Designing a nanobody against a DUF4325 domain-containing protein

Target, a DUF4325 domain-containing protein from Methylacidimicrobium: MTHEFFMKELFGCFLADGDQANAFRFNEVEAKTSLGSLIVFDFEGVTNMTESFSNALFGNLAEDHPFDLIDRVRFKNCSPLIRGFLVSAVSHGIERGKRLARSE

Starting nanobody, numbered sequentially along the chain: QVQLQESGGGLVQAGGSLRLSCAASGSILSILRMDWDRQAPGKQRELVATIIANGITNYADSVKGRFTISRDNAKNTVYLQMNSLKPEDTAVYYCNAKVFSPSDLMGEYWGQGTQVTVSS

This is the structural model for those sequences.
Amino acid sequence: MTHEFFMKELFGCFLADGDQANAFRFNEVEAKTSLGSLIVFDFEGVTNMTESFSNALFGNLAEDHPFDLIDRVRFKNCSPLIRGFLVSAVSHGIERGKRLARSE
Amino acid sequence: QVQLQESGGGLVQAGGSLRLSCAASGSILSILRMDWDRQAPGKQRELVATIIANGITNYADSVKGRFTISRDNAKNTVYLQMNSLKPEDTAVYYCNAKVFSPSDLMGEYWGQGTQVTVSS
Repeated sequence: MTHEFFMKELFGCFLADGDQANAFRFNEVEAKTSLGSLIVFDFEGVTNMTESFSNALFGNLAEDHPFDLIDRVRFKNCSPLIRGFLVSAVSHGIERGKRLARSE
Repeated sequence: QVQLQESGGGLVQAGGSLRLSCAASGSILSILRMDWDRQAPGKQRELVATIIANGITNYADSVKGRFTISRDNAKNTVYLQMNSLKPEDTAVYYCNAKVFSPSDLMGEYWGQGTQVTVSS
């Protein structure tokens, strides 16, 4: 099953609230990826994002569930600025996940 | 545009070794996952080895202990060291990558393959 999230409709054109992002990740995104769903994040009309938002949603998803992110998550209609935040958050999240697993 | 090119295949006797390379070129922001798959004639393609961006690896049971996947991030290149080769390892070996690129965020790309033939 594929679920599309229209980020402007959910959060507005400026994705800034990390607490909202964190709640959404847990309640909506991880709930669906854990069941094998494909997720599409559509950024049409989104003009900016903070590191707080991008890390809370995409960084933490990459940290906790890197294979789910790589295999099941896709991004649409991203400006160059949004792409930069996504690349940074996902890359750092994957690296953090390795470090946490080794520090038992 | 991202392109993958495999190399290092060839003919080798059982018990021998080969090292495959997969070089990624084009506009790449980061490589999230690289796989080696193989396909023998008349059979389905099977996953052989995986490496993700943080260095975690996984292997098919049939090659575990004999094959090692590694990568050189500076060269955008992934290697498959194949030791103790068996006739059953004979196949076309393909690399596959999931990458961030400017043109296709989370794009998936395949190489054209390199033949490995293991004689008994």

All structures and outcomes here are computed predictions that experiments would have to confirm.

Step 1. Problem: The binder's Ile56 (CDR2) has no stable target contact, while its Lys98 (CDR3) rests on target Ile70 and forms a salt bridge with target Asp71. What do the replacements Ile56Thr and Lys98Arg do? Solution: The design ranks higher than the start and becomes the baseline. Thr56 lies against target Phe67. Arg98 keeps the Ile70 contact but loses the bridge and sits near the like charge of target Arg74. The added packing may outweigh that cost, though neither replacement is tested alone.

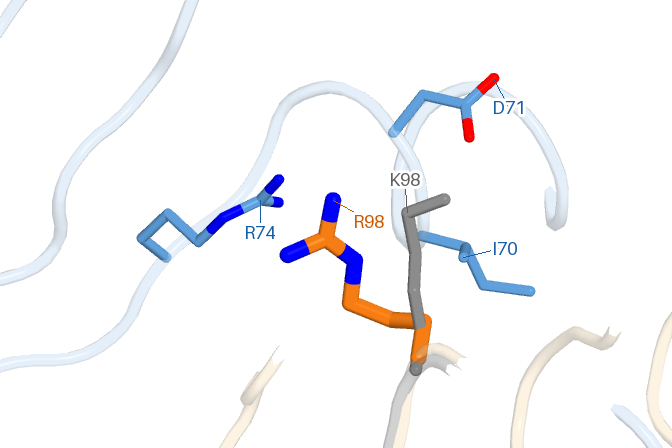
Lys98Arg beside target Ile70, Asp71 and Arg74, with the old side chain gray, the new one orange and target residues blue. In every panel, a dashed line is a polar contact in that particular model; the text follows the consensus of the predictions, so the two can differ.

Step 2. Problem: Binder Asn54 (CDR2) hydrogen-bonds to the backbone of target Ile94 and touches target Ile94 and Lys98. Binder Phe100 (CDR3) covers target Phe75, Val87 and Val90. How do Asn54Gln and Phe100Tyr fare? Solution: They rank far lower than the baseline. No reliable complex is predicted, so contacts cannot show whether the longer amide or the added hydroxyl is responsible.

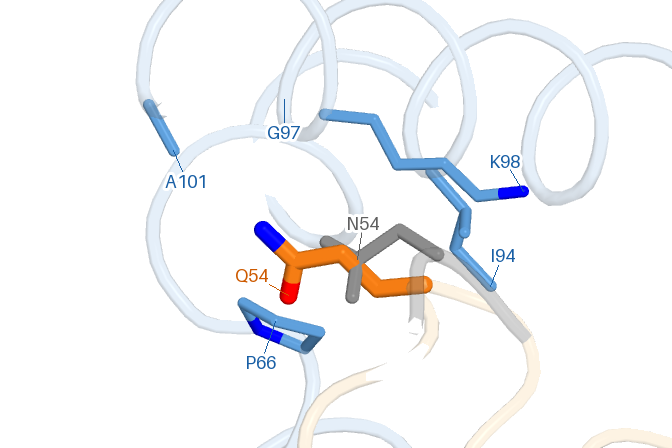
Asn54Gln with target Ile94, Gly97 and Lys98.

Step 3. Problem: Binder Leu29 (CDR1) grazes target Val87, and binder Ala53 (CDR2) just reaches target Ile94 and Glu95. What follows from Leu29Tyr and Ala53Glu? Solution: The pair is inferior by the score. Tyr29 settles against target Val87 and Glu53 against target Ser91, but placing an acid near target Glu95 may cost more than this packing returns.

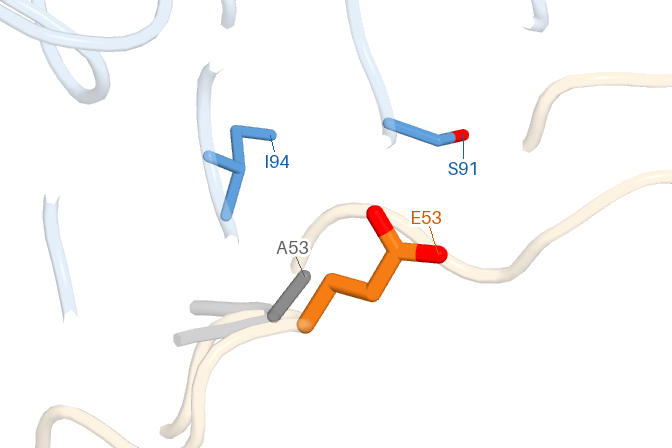
Ala53Glu with target Ser91 and Ile94.

Step 4. Problem: Binder Leu29 still grazes target Val87, and binder Phe100 still covers target Phe75, Val87 and Val90. What about Leu29Phe with Phe100Tyr? Solution: This design ranks far lower, and its placement on the target is uncertain. It shares Phe100Tyr with step 2, which casts suspicion on the tyrosine without isolating it.

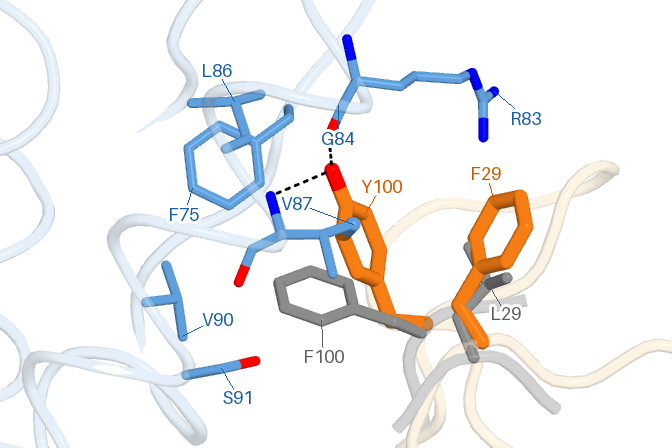
Phe100Tyr and Leu29Phe with target Phe75, Val87, Val90 and Ser91.

Step 5. Problem: Binder Ser30 (CDR1) brushes target Ser91, and binder Asp104 (CDR3) has no lasting target contact. How do Ser30Lys and Asp104Glu compare with the baseline? Solution: They rank higher, and both are kept. Lys30 lies along target Ser91, while Glu104 still has no steady partner. Lysine's reach and positive charge plausibly suit this helix, which also carries target Glu95, although Glu104 could contribute indirectly.

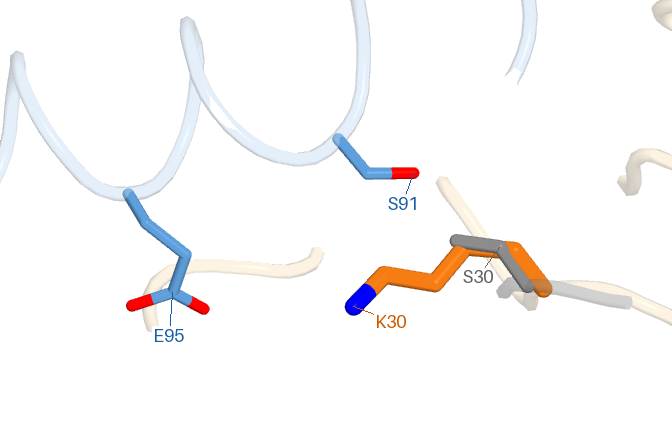
Ser30Lys with target Ser91 and Glu95.

Step 6. Problem: In this baseline, binder Ala53 rests on target Ile94. What does Ala53Glu do alone? Solution: It ranks lower. Glu53 contacts target Ser91 and hydrogen-bonds to it, but also approaches target Glu95. Repulsion between the acids probably outweighs the new bond, a reading that also fits step 3.

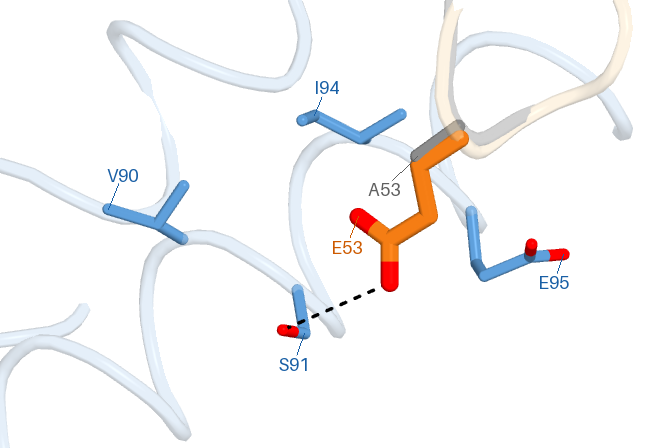
Ala53Glu with target Ser91, Ile94 and Glu95.

Step 7. Problem: Binder Asn54 touches target Ile94 and Lys98, bonding to the backbone of the first and, through its own backbone, to the second. What is the effect of Asn54Arg? Solution: The result is far inferior by the score. There is no dependable complex to inspect, but a long, charged side chain may be unable to reproduce the small amide's fit.

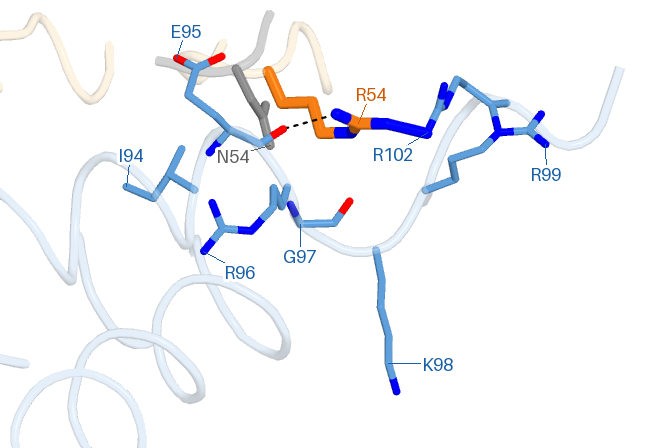
Asn54Arg with target Ile94, Lys98, Arg99 and Arg102.

Step 8. Problem: Binder Asn54 makes those same bonds, and binder Pro102 (CDR3) lightly touches target Arg83. Where do Asn54Asp and Pro102Glu rank? Solution: They rank far lower. Asp54 stays against target Lys98 but loses the hydrogen bonds, Glu102 only skims target Arg83, and binder Met106 leaves target Arg74. Aspartate cannot donate a side-chain hydrogen bond as asparagine can, which may explain the drop, as may losing proline's rigidity.

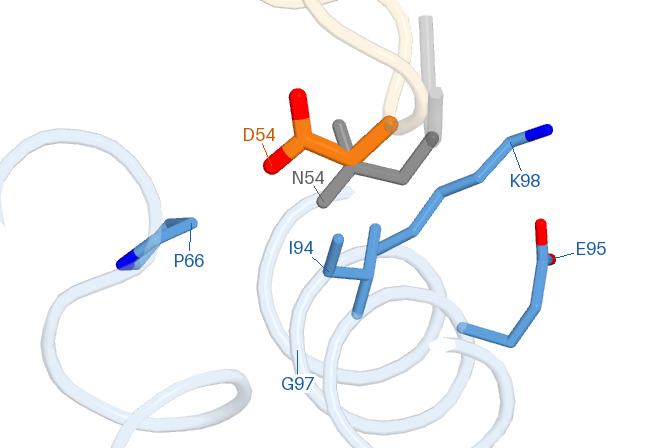
Asn54Asp with target Ile94, Gly97 and Lys98.

Step 9. Problem: Binder Ile52 (CDR2) nestles among target Pro66, Phe67 and Ile70, while binder Phe100 lies on target Val87 and Val90. What happens with Ile52Val and Phe100Leu? Solution: By the score, the design is far inferior. Val52 retains only Phe67, while Leu100 still meets both valines. Binder Leu29 gains packing against target Val87, and binder Met106 loses target Leu69. The smaller side chains probably fill the hydrophobic interface less well, though their effects cannot be separated.

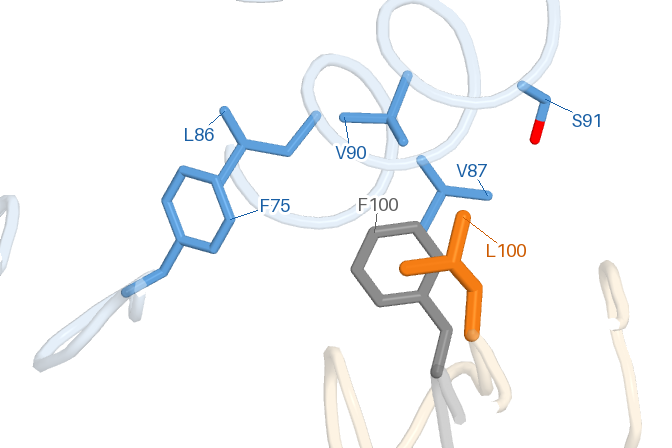
Phe100Leu with target Phe75, Val87 and Val90.

Step 10. Problem: Binder Lys30 contacts target Ser91, and binder Thr56 contacts target Phe67. What comes of Lys30Ser and Thr56Ile, which restore the starting residues? Solution: The design ranks far lower. Ser30 scarcely reaches Ser91, Ile56 still meets Phe67, and binder Leu29 gains packing against target Val87. At least one of Lys30 and Thr56 therefore seems to matter, and merely touching Phe67 would not explain an advantage for threonine.

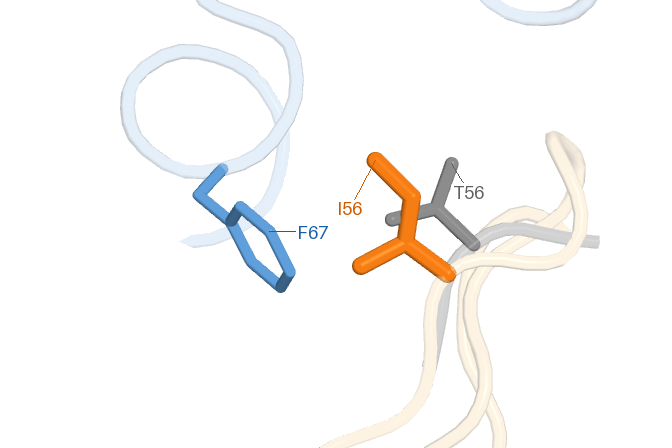
Thr56Ile with target Phe67.

Step 11. Problem: Binder Thr50 (CDR2) grazes target Phe67, and binder Phe100 sits on target Val87 and Val90. How do Thr50Ile and Phe100Asn perform? Solution: They are far inferior by the score and yield no trustworthy binding arrangement. Swapping a ring for a small polar group on a nonpolar patch is a likely cause, but Ile50 may share the blame.

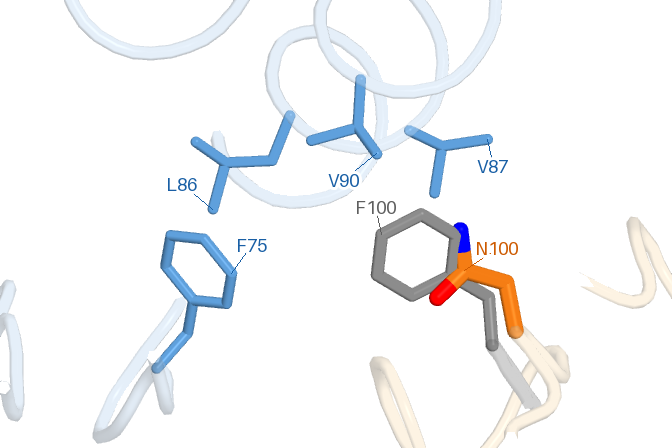
Phe100Asn with target Phe75, Leu86, Val87 and Val90.

Step 12. Problem: Binder Val99 (CDR3) makes no consistent contact with the target. What does Val99Leu do? Solution: It is superior by the score and joins the baseline. Leu99 has no steady target partner either, so contacts do not explain the gain. An influence on the loop's shape is one possibility.

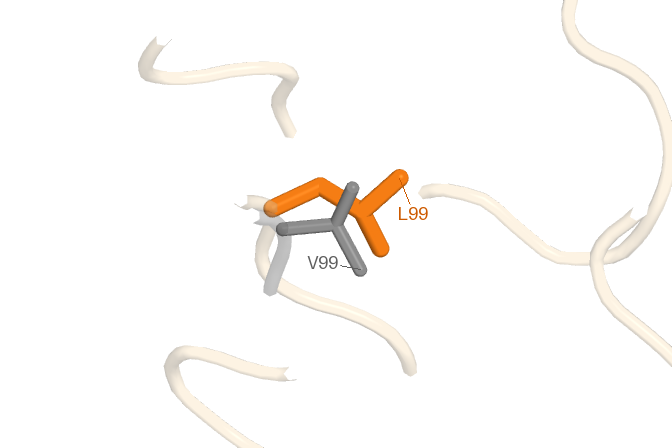
Val99Leu, with no target residue near enough to be drawn.

Step 13. Problem: Binder Phe100 remains against target Val87 and Val90. How does Phe100Tyr fare by itself? Solution: It ranks far lower. Tyr100 keeps both valine contacts, while binder Arg98 loses its packing against target Arg74. The hydroxyl is probably hard to accommodate in these nonpolar surroundings, which could also account for steps 2 and 4.

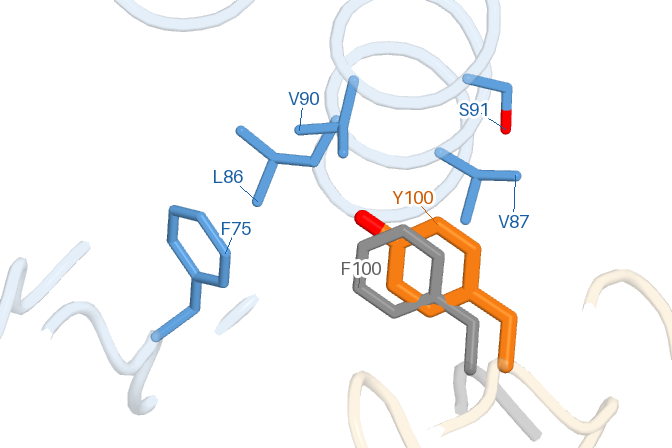
Phe100Tyr with target Phe75, Leu86, Val87 and Val90.

Step 14. Problem: Binder Asn54 touches target Ile94 and Lys98 and bonds to the Ile94 backbone. What does Asn54Ser bring? Solution: The replacement is inferior by the score. Ser54 keeps only the contact with target Lys98, so serine appears too short to make the backbone bond.

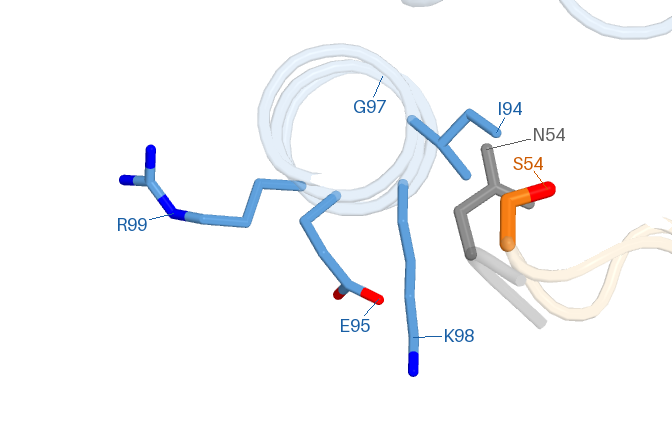
Asn54Ser with target Ile94, Gly97 and Lys98.

Step 15. Problem: Binder Leu29 skims target Val87, and binder Asn54 holds target Ile94 and Lys98 as before. Where does Leu29Phe with Asn54Arg land? Solution: The combination ranks lower. Phe29 presses on target Val87. Arg54 bonds to the backbones of target Ala62, Glu63 and Ile94 and lies against target Pro66, Ile94, Gly97 and Lys98. Confining a flexible, charged side chain may cost more than these contacts repay. The drop is milder than in step 7, but both position 29 and the baseline differ.

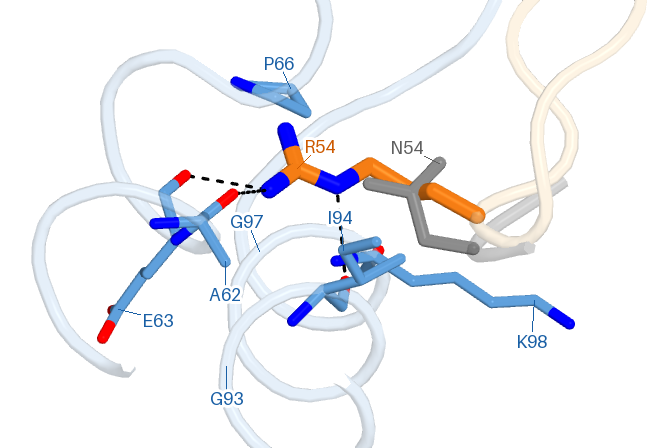
Asn54Arg with target Ala62, Glu63, Pro66, Ile94 and Lys98.

Step 16. Problem: Binder Arg33 (CDR1) rests on target Ile70 and forms a salt bridge with target Asp71, while binder Asn58 (CDR2) brushes target Phe67. What results from Arg33Lys and Asn58Lys? Solution: The design ranks higher and becomes the baseline. Lys33 preserves both interactions, and Lys58 lies against target Phe67 and Arg102 despite the latter's like charge. Binder Ala53 loses its packing against target Ile94. The added contact at position 58 may supply the gain, but the replacements are not tested separately.

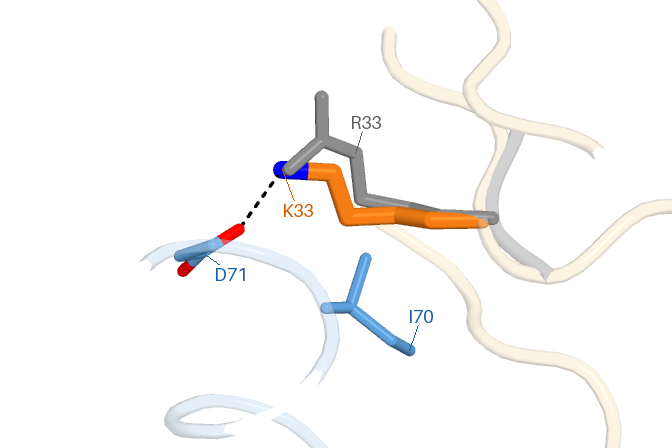
Arg33Lys with target Ile70 and Asp71.

Step 17. Problem: Binder Thr56 touches target Phe67, and binder Arg98 lies against target Ile70 and the similarly charged Arg74. How do Thr56Phe and Arg98Trp compare? Solution: They are far inferior by the score. Phe56 meets target Phe67 and Arg102, Trp98 keeps target Ile70 and Arg74, and binder Thr50 gains packing against target Phe67. However, binder Met106 trades target Leu69 and Phe75 for Arg74, suggesting that one or both bulky rings disturb the seating of CDR3.

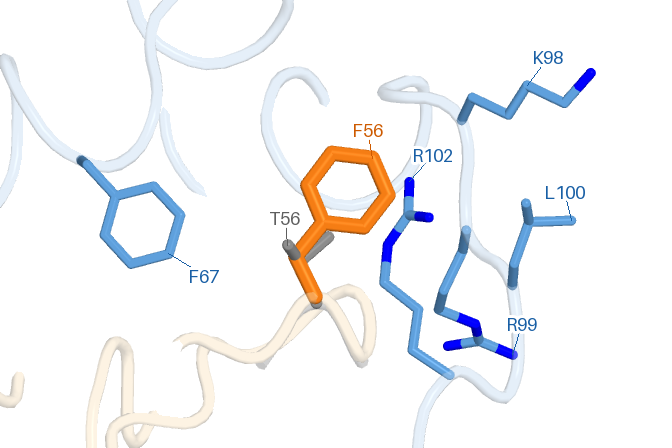
Thr56Phe with target Phe67 and Arg102.

The best design is the baseline from step 16. It carries Ser30Lys, Arg33Lys, Ile56Thr, Asn58Lys, Lys98Arg, Val99Leu and Asp104Glu, ranks far higher than the start, and has a confidently predicted interface.

Final sequence: QVQLQESGGGLVQAGGSLRLSCAASGSILKILKMDWDRQAPGKQRELVATIIANGTTKYADSVKGRFTISRDNAKNTVYLQMNSLKPEDTAVYYCNARLFSPSELMGEYWGQGTQVTVSS

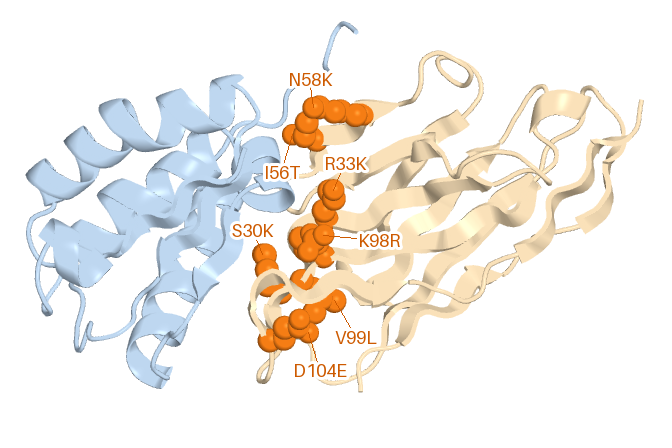
The whole final complex, with the target pale blue, the binder pale orange and side chains that differ from the start as orange spheres.

Against this target, the predictions favor closely fitted nonpolar contacts. Binder Phe100 covers target Val87 and Val90, and binder Ile52 meets target Pro66, Phe67 and Ile70. Binder Leu32, Leu105 and Met106 add packing across target Leu69, Ile70 and Phe75, though they are never varied. The clearest polar preference is for binder Asn54, which in the final model bonds to the backbones of target Ile94 and Gly97.

Around these contacts, the favored design places binder Lys30 and Lys33 in salt bridges with target Glu95 and Asp71, respectively. It sets the binder's small Thr56 and long Lys58 against target Phe67, and binder Arg98 against target Ile70 and Arg74, although these replacements all come in pairs. Binder Leu99 helps on its own without steady target contact.

The predictions argue against tyrosine at binder position 100, glutamate at 53, and serine or arginine at 54. With less certainty, because the evidence comes from pairs, they also disfavor glutamine or aspartate at 54, smaller side chains at 52 and 100, and bulky rings at 56 and 98.